# Designing a minibinder for a DUF469 domain-containing protein

The target is a DUF469 domain-containing protein from Gammaproteobacteria.

Target sequence: MKDNAKRNRRIRKKLRVDEFKELGFEVSWHFPQGTDDAKIDSVIDGLINDVIEVNGLGFAGGGDLEWEGIVCTQKIGQCTDEQRSAVKAYLEGHSLENVEVTELFDLWWG

Starting binder: MLKEKKIDSVEEYFELVPDPAFKKRFKKLRKRFKGLKRFVMYGGVLKDENGNEVYRVRAVERQ

The two are predicted to dock like this:
């Protein structure tokens, strides 16, 4: 038997454990040398509008030509491998270099 | 689908997005991305006085 019971739901939510575990992933890529700001903005806007928002996700990232970012859910939750694949496919479809997407990891404790 | 509010300051982003868990998560991420030339944050939600979601927030900050 587990210790005397499940943790209090409020405490589990505050601690981001069990059903409140948050999973996300990292992404990185390079724009080719010579890519102008308008093209960078277009690719980033498309990532957000066509993949991130559509999947109920959030994004935090940055760069100049070399970019890194982290993807999470808009509400407390867990990203999925399908969502990882969607982000990767979007970036690979835009003639970017060195597209990398990590395994899912615990955003709060990891 | 929420309308989008676009801003140019990460500091303003956290003033508009009153979600402590979300803010804590992005503070950790911001430390990791410190020094990037352009920083983008997306996903926060503004609510009206009745708790209805009104805007999705996007911040784009150039450093």
């Amino acid at each position: 038997m587990k210790d005397n019971a499940k943790r209090n739901r409020r405490i589990r939510k505050k601690l981001r454990v069990d059903e409140f575990k948050e999973l996300g992933f990292e992404v990185s890529w390079h724009f080719p040398q010579g890519t102008d700001d308008a093209k960078i903005d277009s690719v980033i806007d498309g990532l957000i509008n066509d993949v991130i928002e559509v999947n109920g996700l959030g994004f935090a990232g940055g760069g100049d030509l070399e970019w890194e970012g982290i993807v999470c859910t808009q509400k407390i939750g867990q990203c999925t491998d399908e969502q990882r694949s969607a982000v990767k496919a979007y970036l690979e479809g835009h003639s970017l270099e060195n597209v990398e997407v990590t395994e899912l990891f615990d955003l709060w404790w990891g | 689908m929420l309308k989008e509010k676009k801003i140019d300051s990460v500091e303003e982003y956290f003033e508009l997005v009153p979600d402590p868990a979300f803010k804590k998560r992005f503070k950790k991420l911001r430390k990791r991305f410190k020094g990037l030339k352009r920083f983008v944050m997306y996903g926060g939600v503004l609510k009206d006085e009745n708790g209805n979601e009104v805007y999705r927030v996007r911040a784009v900050e150039r450093q």

Every structure and outcome here is a computed view of the interface, and none is a laboratory measurement.

1. What happens if we change the binder's Phe22 to Ile in helix 2 and Arg38 to Lys in strand 2? Predicted binding is improved, and this variant becomes the template. Phe22 had no lasting contact, whereas Ile22 rests against the target's Lys75. Lys38 gives up arginine's salt bridge to the target's Asp37 but keeps the one to Asp41, along with contacts to Gly63 and Trp67. Either mutation could be responsible.

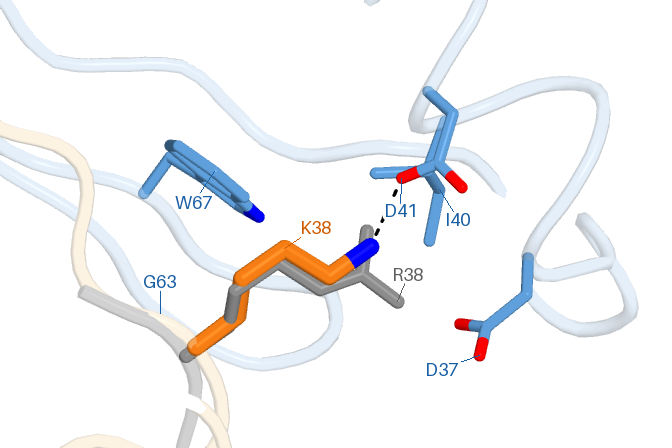
Arg38 to Lys beside the target's Asp37, Asp41 and Trp67, with the old side chain gray, the new one orange and target residues blue. Dashes in these pictures mark polar contacts in a single prediction; some don't hold up in repeat predictions, and the text doesn't count them.

2. How does Val40 to Tyr, in strand 2, compare? Computed binding goes down, so valine stays. Both residues touch the target's Phe59 and Trp67 and pair with the Gly61 backbone, and tyrosine also reaches Ile44 and Ile48. The added contacts do not explain the loss, though the ring may be too bulky here.

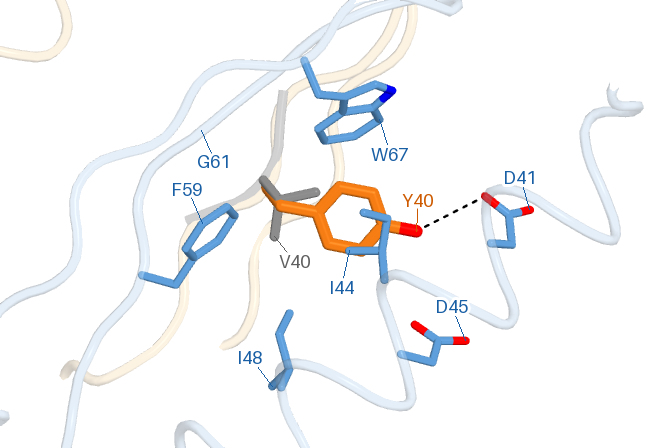
Val40 to Tyr among the target's Ile44, Ile48, Phe59 and Trp67.

3. Suppose we combine Arg25 to Ala in helix 2, Lys38 to His, and Arg56 to Leu in strand 3? This is a far poorer predicted binder, and its pose shifts. Alanine loses Arg25's salt bridge to the target's Glu22 and its hydrogen bonds to the Thr73 and Lys75 backbone. Histidine drops the bridge to Asp41, and leucine cannot hydrogen-bond to Asn49. Removing so much positive charge probably suits this acidic surface badly.

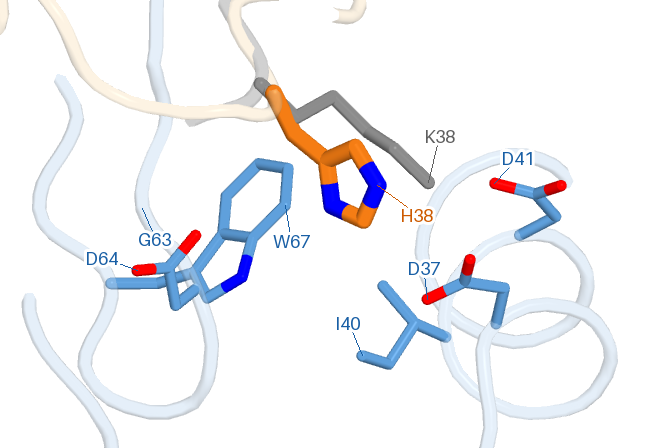
Lys38 to His near the target's Asp41, Gly63 and Trp67.

4. What about Leu29 to Glu in helix 2, Leu36 to Gly in the following loop, and Arg58 to Gln in strand 3? Computed binding falls steeply. Glu29 still lies against the target's Ala60 and Ile70, but brings negative charge near Glu26. Gly36 loses leucine's contact with Gly62 and Gly63, while Gln58 only grazes Asp45 and Ile48, where arginine had a salt bridge and close packing. Each could contribute.

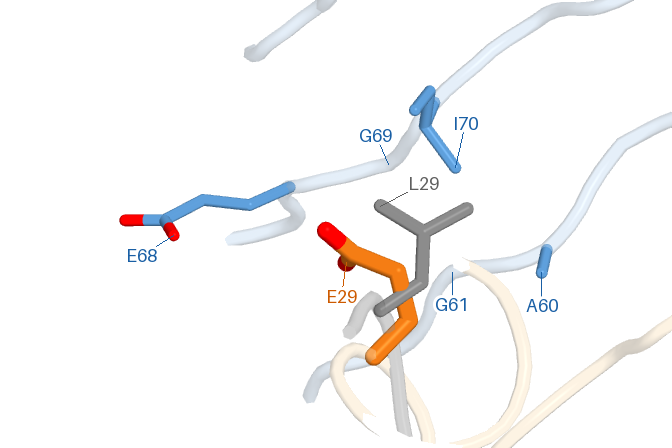
Leu29 to Glu by the target's Ala60 and Ile70, with the old binder laid onto the new pose.

5. Where do we land with Arg32 to Tyr in helix 2, plus Lys38 to Arg and Gly43 to Arg in strand 2? Predicted binding is greatly reduced. Tyr32 forfeits the salt bridge to the target's Glu26 and the contact with Ile70. Arg38 regains Asp37, and Arg43 reaches Glu22, Cys72 and Thr73, but the binder's Arg25 lets go of those last two. The new arginine at 43 may be competing for its place.

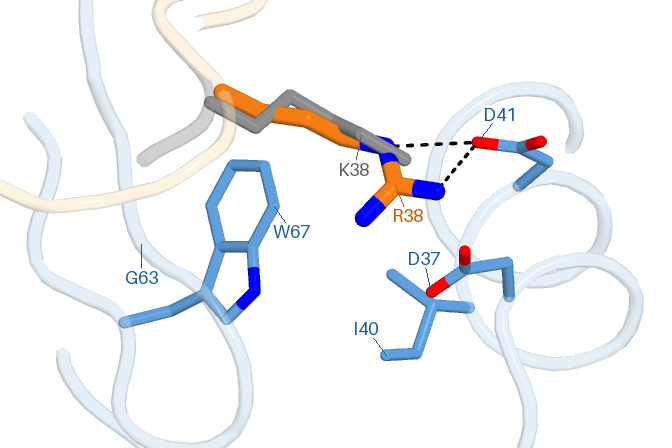
Lys38 to Arg facing the target's Asp37, Ile40, Asp41 and Trp67.

6. What do Ile22 to Tyr and Lys28 to Ser in helix 2 do alongside Arg62 to Tyr in strand 3? The combination is expected to hurt. Residue 22 trades the target's Lys75 for Cys72, the short Ser28 no longer reaches Trp108, and Tyr62 cannot keep arginine's salt bridge to Asp41. The lost reach and charge plausibly outweigh any gain.

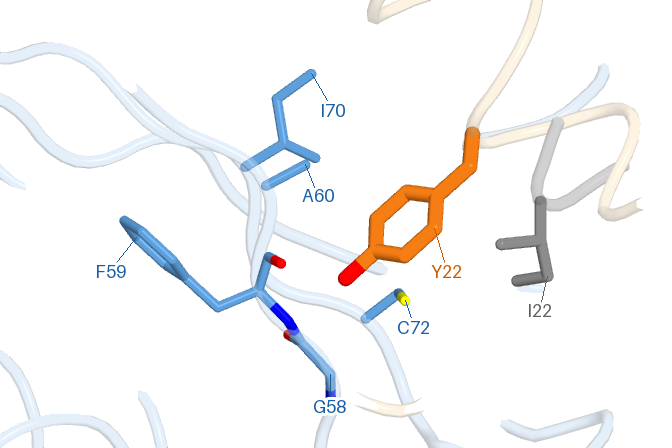
Ile22 to Tyr near the target's Ala60, Ile70 and Cys72, with the old binder laid onto the new pose.

7. And if we make Lys38 to Leu, Arg56 to Glu and Arg58 to Glu? Computed binding drops sharply, and the pose moves. Leu38 loses the target's Asp41, Gly63 and Trp67. Glu56 hydrogen-bonds to Gln74 but sits near the like-charged Glu53, and Glu58 abandons Asp45, Ile48 and Asn49. Acidic residues on this face of the binder's sheet are probably repelled.

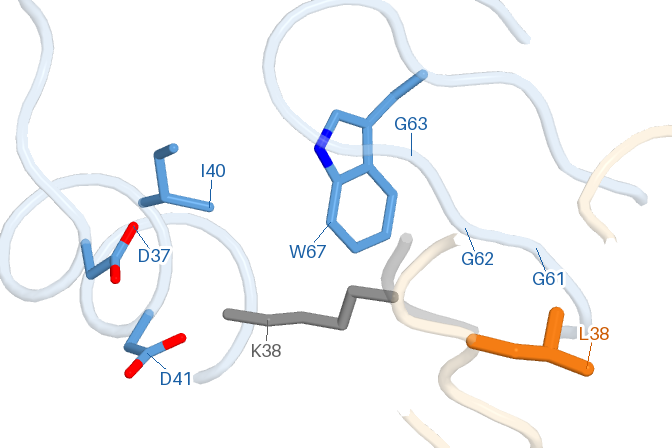
Lys38 to Leu near the target's Asp41, Gly61, Gly62 and Trp67.

8. How do Glu4 to Tyr in strand 1 and Phe33 to Tyr in helix 2 fare? The variant is a much poorer predicted binder, and cannot be placed reliably on the target. Glu4 only brushed the target's Asn49, while Phe33 covered Ala60, Gly61 and Glu68 through Ile70. An added hydroxyl might not fit that snug patch, but without a trustworthy structure this is conjecture.

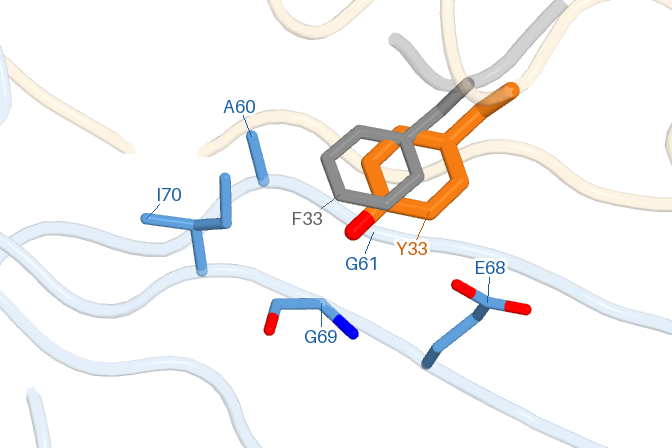
Phe33 to Tyr by the target's Ala60, Gly61, Glu68, Gly69 and Ile70.

9. What does Arg25 to Gln do alone? It is expected to help, and this variant becomes the template. The pose shifts as residue 25 leaves the target's Glu22, Cys72, Thr73 and Lys75 to lie against Ile70, Phe105 and Leu107. There it hydrogen-bonds to the backbone of Leu107 and Gly110. Glutamine's amide seems to offer an alternative anchor, which the alanine of variant 3 could not.

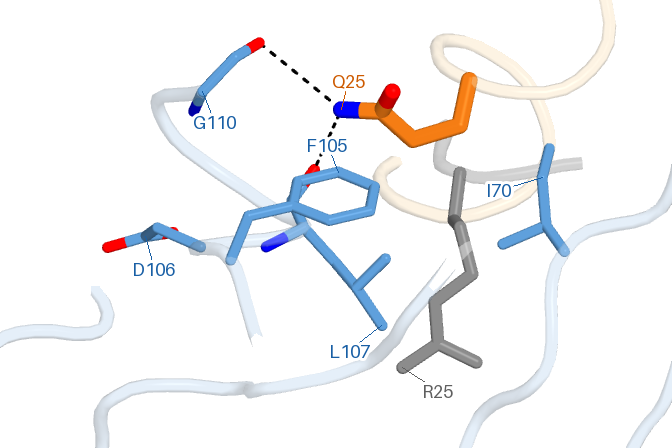
Arg25 to Gln beside the target's Ile70, Phe105, Leu107 and Gly110, with the old binder laid onto the new pose.

10. What follows from Leu36 to Lys, with Tyr42 to Phe in strand 2 and Gly44 to Pro just beyond? Predicted binding is much reduced. Lys36 keeps the target's Gly63 but loses Gly62. Phe42 preserves the packing with Ile48, Ile52 and Glu53 but lacks the hydroxyl that bonded to Glu53. Pro44 merely skims Gly58 and Gln74. This variant cannot separate their effects.

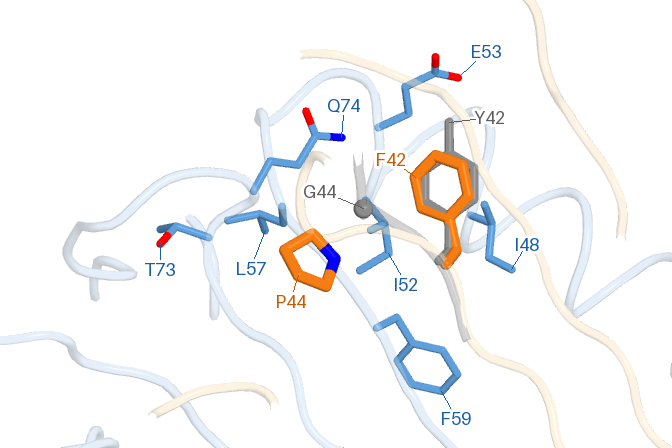
Tyr42 to Phe and Gly44 to Pro near the target's Ile48, Ile52, Glu53 and Gln74.

11. Now take Phe26 to Val in helix 2, Lys37 to Trp in the loop, and Arg58 to Tyr: what changes? Predicted binding is essentially unchanged, and the template stays. Val26 withdraws from the target's Ala60 and Gly61, but the binder's Phe39 picks up both, perhaps compensating. Trp37 loses the salt bridge to Asp37 while still touching Gly63. Tyr58 hydrogen-bonds to Asp45 and stays against Ile48, apparently doing part of arginine's job.

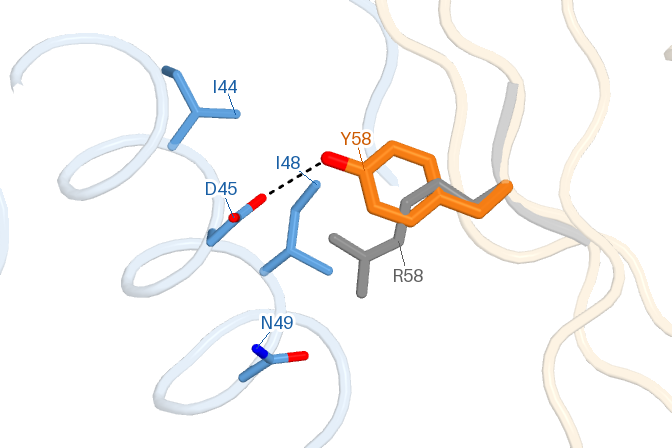
Arg58 to Tyr beside the target's Asp45, Ile48 and Asn49.

12. What if we make Leu36 to Lys and Tyr42 to Phe, leaving Gly44 alone? Computed binding again goes down a long way. The contact with the target's Gly62 and the hydrogen bond to its Glu53 disappear as before, and the binder's Phe33 slips off Glu66 and Trp67. Proline is therefore not needed for a large loss.

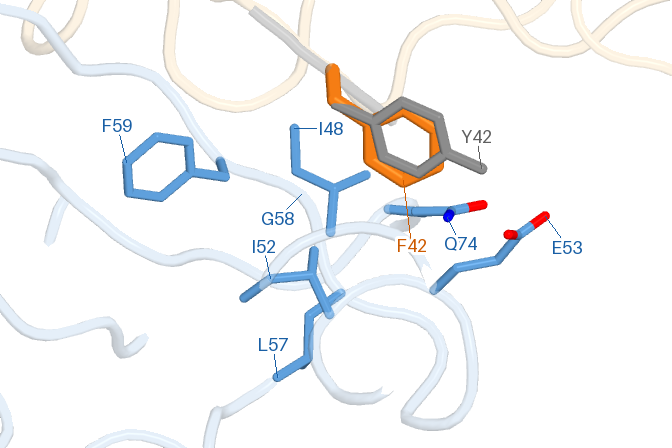
Tyr42 to Phe among the target's Ile48, Ile52, Glu53 and Phe59.

13. How about Pro20 to Gly and Lys24 to Arg in helix 2, with Lys38 to Leu? This is a poorer predicted binder. Gly20 gives up most of proline's contact with the target's Trp108, although Arg24 adds packing there. Leu38 holds on to Gly63 and Trp67 this time, but cannot form a salt bridge with Asp41. As in variants 3 and 7, losing that charge accompanies a decline, though never in isolation.

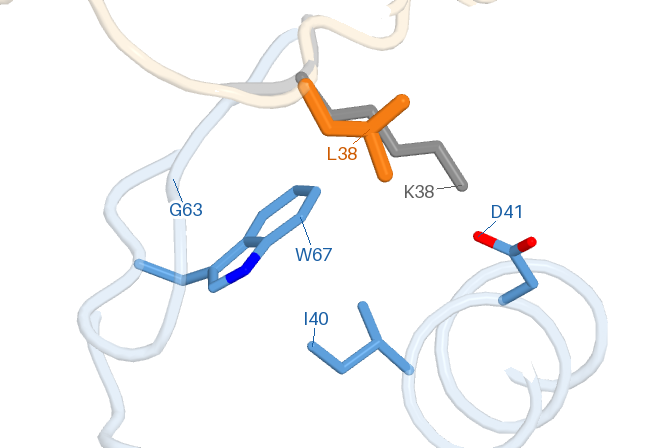
Lys38 to Leu beside the target's Ile40, Asp41, Gly63 and Trp67.

14. What is the effect of Lys28 to Pro, Leu29 to Tyr and Arg58 to Lys? Together they are expected to hurt badly. Pro28 loses the hydrogen bond to the target's Gly110 and may distort the binder's helix. Tyr29 gains a hydrogen bond to Glu26 but leaves Glu68 and Gly69. Lys58 keeps the bridge to Asp45 without arginine's contacts to Ile48 and Asn49.

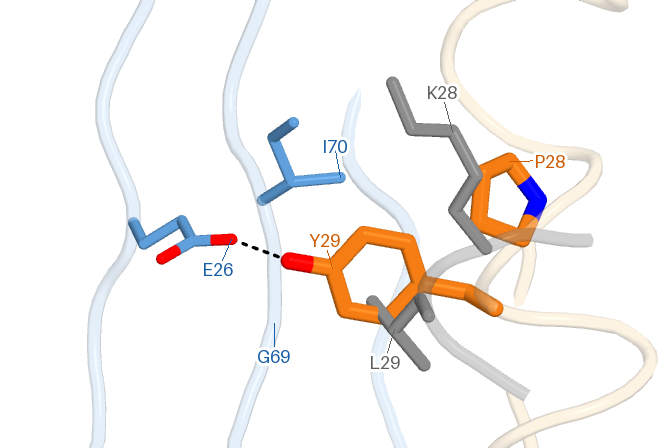
Leu29 to Tyr and Lys28 to Pro near the target's Glu26, Gly69 and Ile70, with the old binder laid onto the new pose.

15. What does Tyr42 to Phe do by itself? Computed binding goes down. The ring's packing and the backbone pairing with the target's Phe59 survive, so the missing hydrogen bond to Glu53 is the likely cause. The loss is smaller than in variant 12, suggesting that Lys36 added to the damage in that setting.

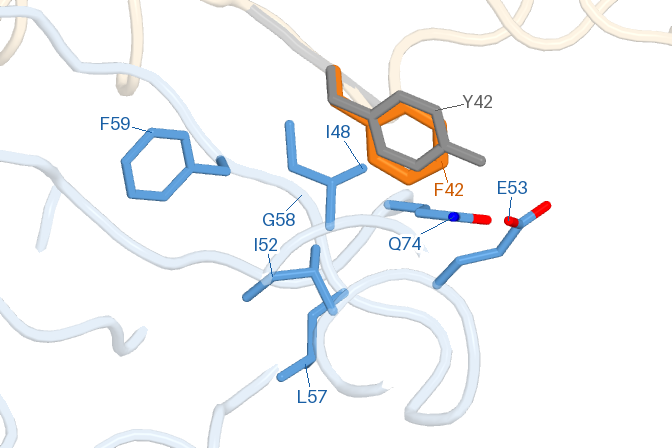
Tyr42 to Phe next to the target's Ile52, Glu53 and Phe59.

16. And Tyr42 to Phe paired with Gly44 to Pro? Predicted binding is strongly reduced, more than with Phe42 alone. Gly44 had no persistent contact and proline hardly reaches the target's Gln74, yet the binder's Lys37 loses its backbone bond to Gly63. Proline's rigid ring and missing amide hydrogen may disturb the strand.

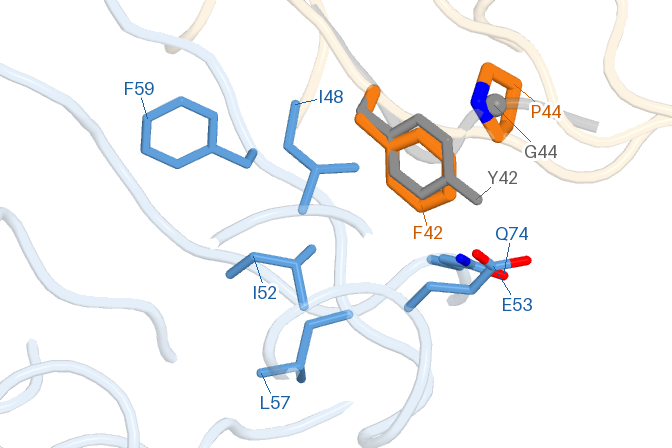
Tyr42 to Phe and Gly44 to Pro by the target's Glu53, Phe59 and Gln74.

17. What comes of Arg32 to Trp, Phe33 to Asn and Lys37 to Pro? The result is a far poorer predicted binder, with no dependable placement on the target. In the template, Arg32 bridges to the target's Glu26 and Glu68, Phe33 covers Gly62 and Glu66 through Glu68, and Lys37 engages Asp37, Gly63 and Asp64. The replacements probably cannot supply these interactions, though their own contacts are unknown.

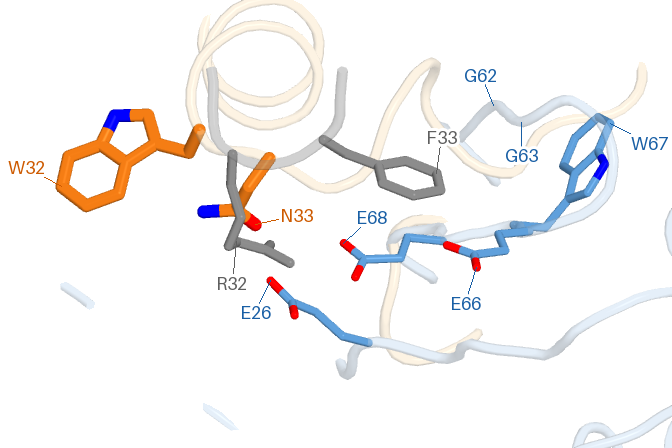
Phe33 to Asn and Arg32 to Trp near the target's Glu26, Trp67 and Glu68, with the variant laid onto the earlier design's pose.

18. What happens with Pro18 to Glu in the loop before helix 2, Gln25 to Arg, and Leu36 to Lys? Computed binding goes up, making this the template. Neither residue at 18 holds a contact. The pose shifts, and Arg25 returns to the target's Glu22, Cys72, Thr73 and Lys75 while also touching Trp108. Lys36 now keeps both Gly62 and Gly63 and adds a salt bridge to Glu68, which it lacked in variants 10 and 12. The value of these residues seems to depend on their surroundings, and no single mutation can take the credit.

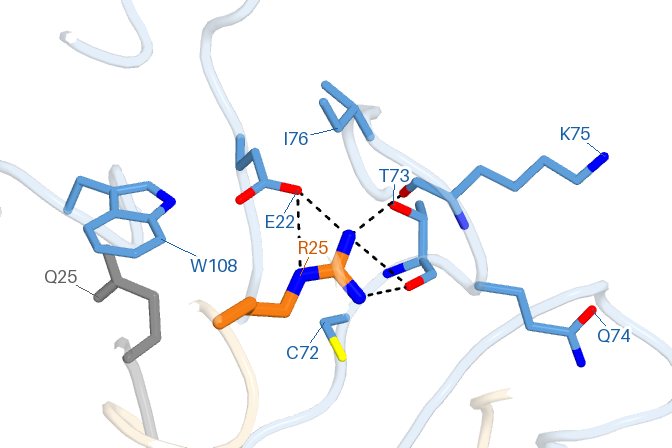
Gln25 to Arg beside the target's Glu22, Cys72, Lys75 and Trp108, with the old binder laid onto the new pose.

Variant 18 is the best design overall, a far better predicted binder than the start, with a confidently modelled interface. It carries Pro18 to Glu, Phe22 to Ile, Leu36 to Lys and Arg38 to Lys.

Final binder: MLKEKKIDSVEEYFELVEDPAIKKRFKKLRKRFKGKKKFVMYGGVLKDENGNEVYRVRAVERQ

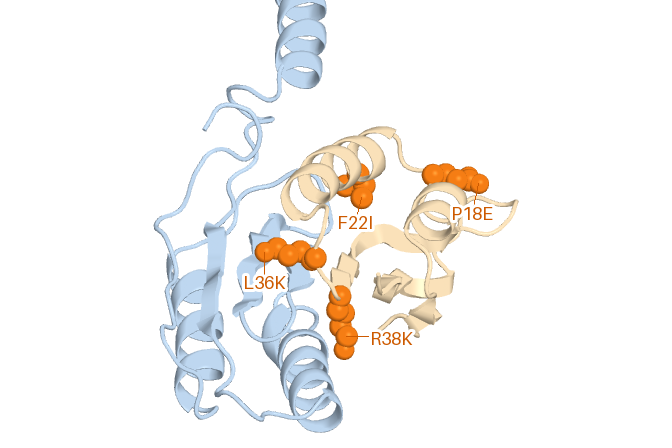
The final complex, with the target pale blue, the binder pale orange and side chains that differ from the start as orange spheres.

So what does this target want? The predictions favor a binder strand whose residues 38, 40 and 42 pair with the target's Gly63, Gly61 and Phe59. Position 40 suits a compact valine, and 42 a tyrosine whose hydroxyl reaches the target's Glu53. On the helix, they favor nonpolar Leu29 and Phe33 over the target's Ala60 and Ile70, and arginine or glutamine at 25, depending on the pose.

Around this core, the predictions favor positive side chains facing target acids: Arg32 at Glu26, Lys38 and Arg62 at Asp41, Arg56 at Glu53, and Arg58 at Asp45, where tyrosine was tolerated in one combination. Lys36 appears useful when it reaches Glu68. The things to avoid, judged mostly from combined mutations, are acids at 29, 56 and 58, an uncharged residue at 38, tyrosine at 40, replacing Phe33, and proline at 28, 37 or 44.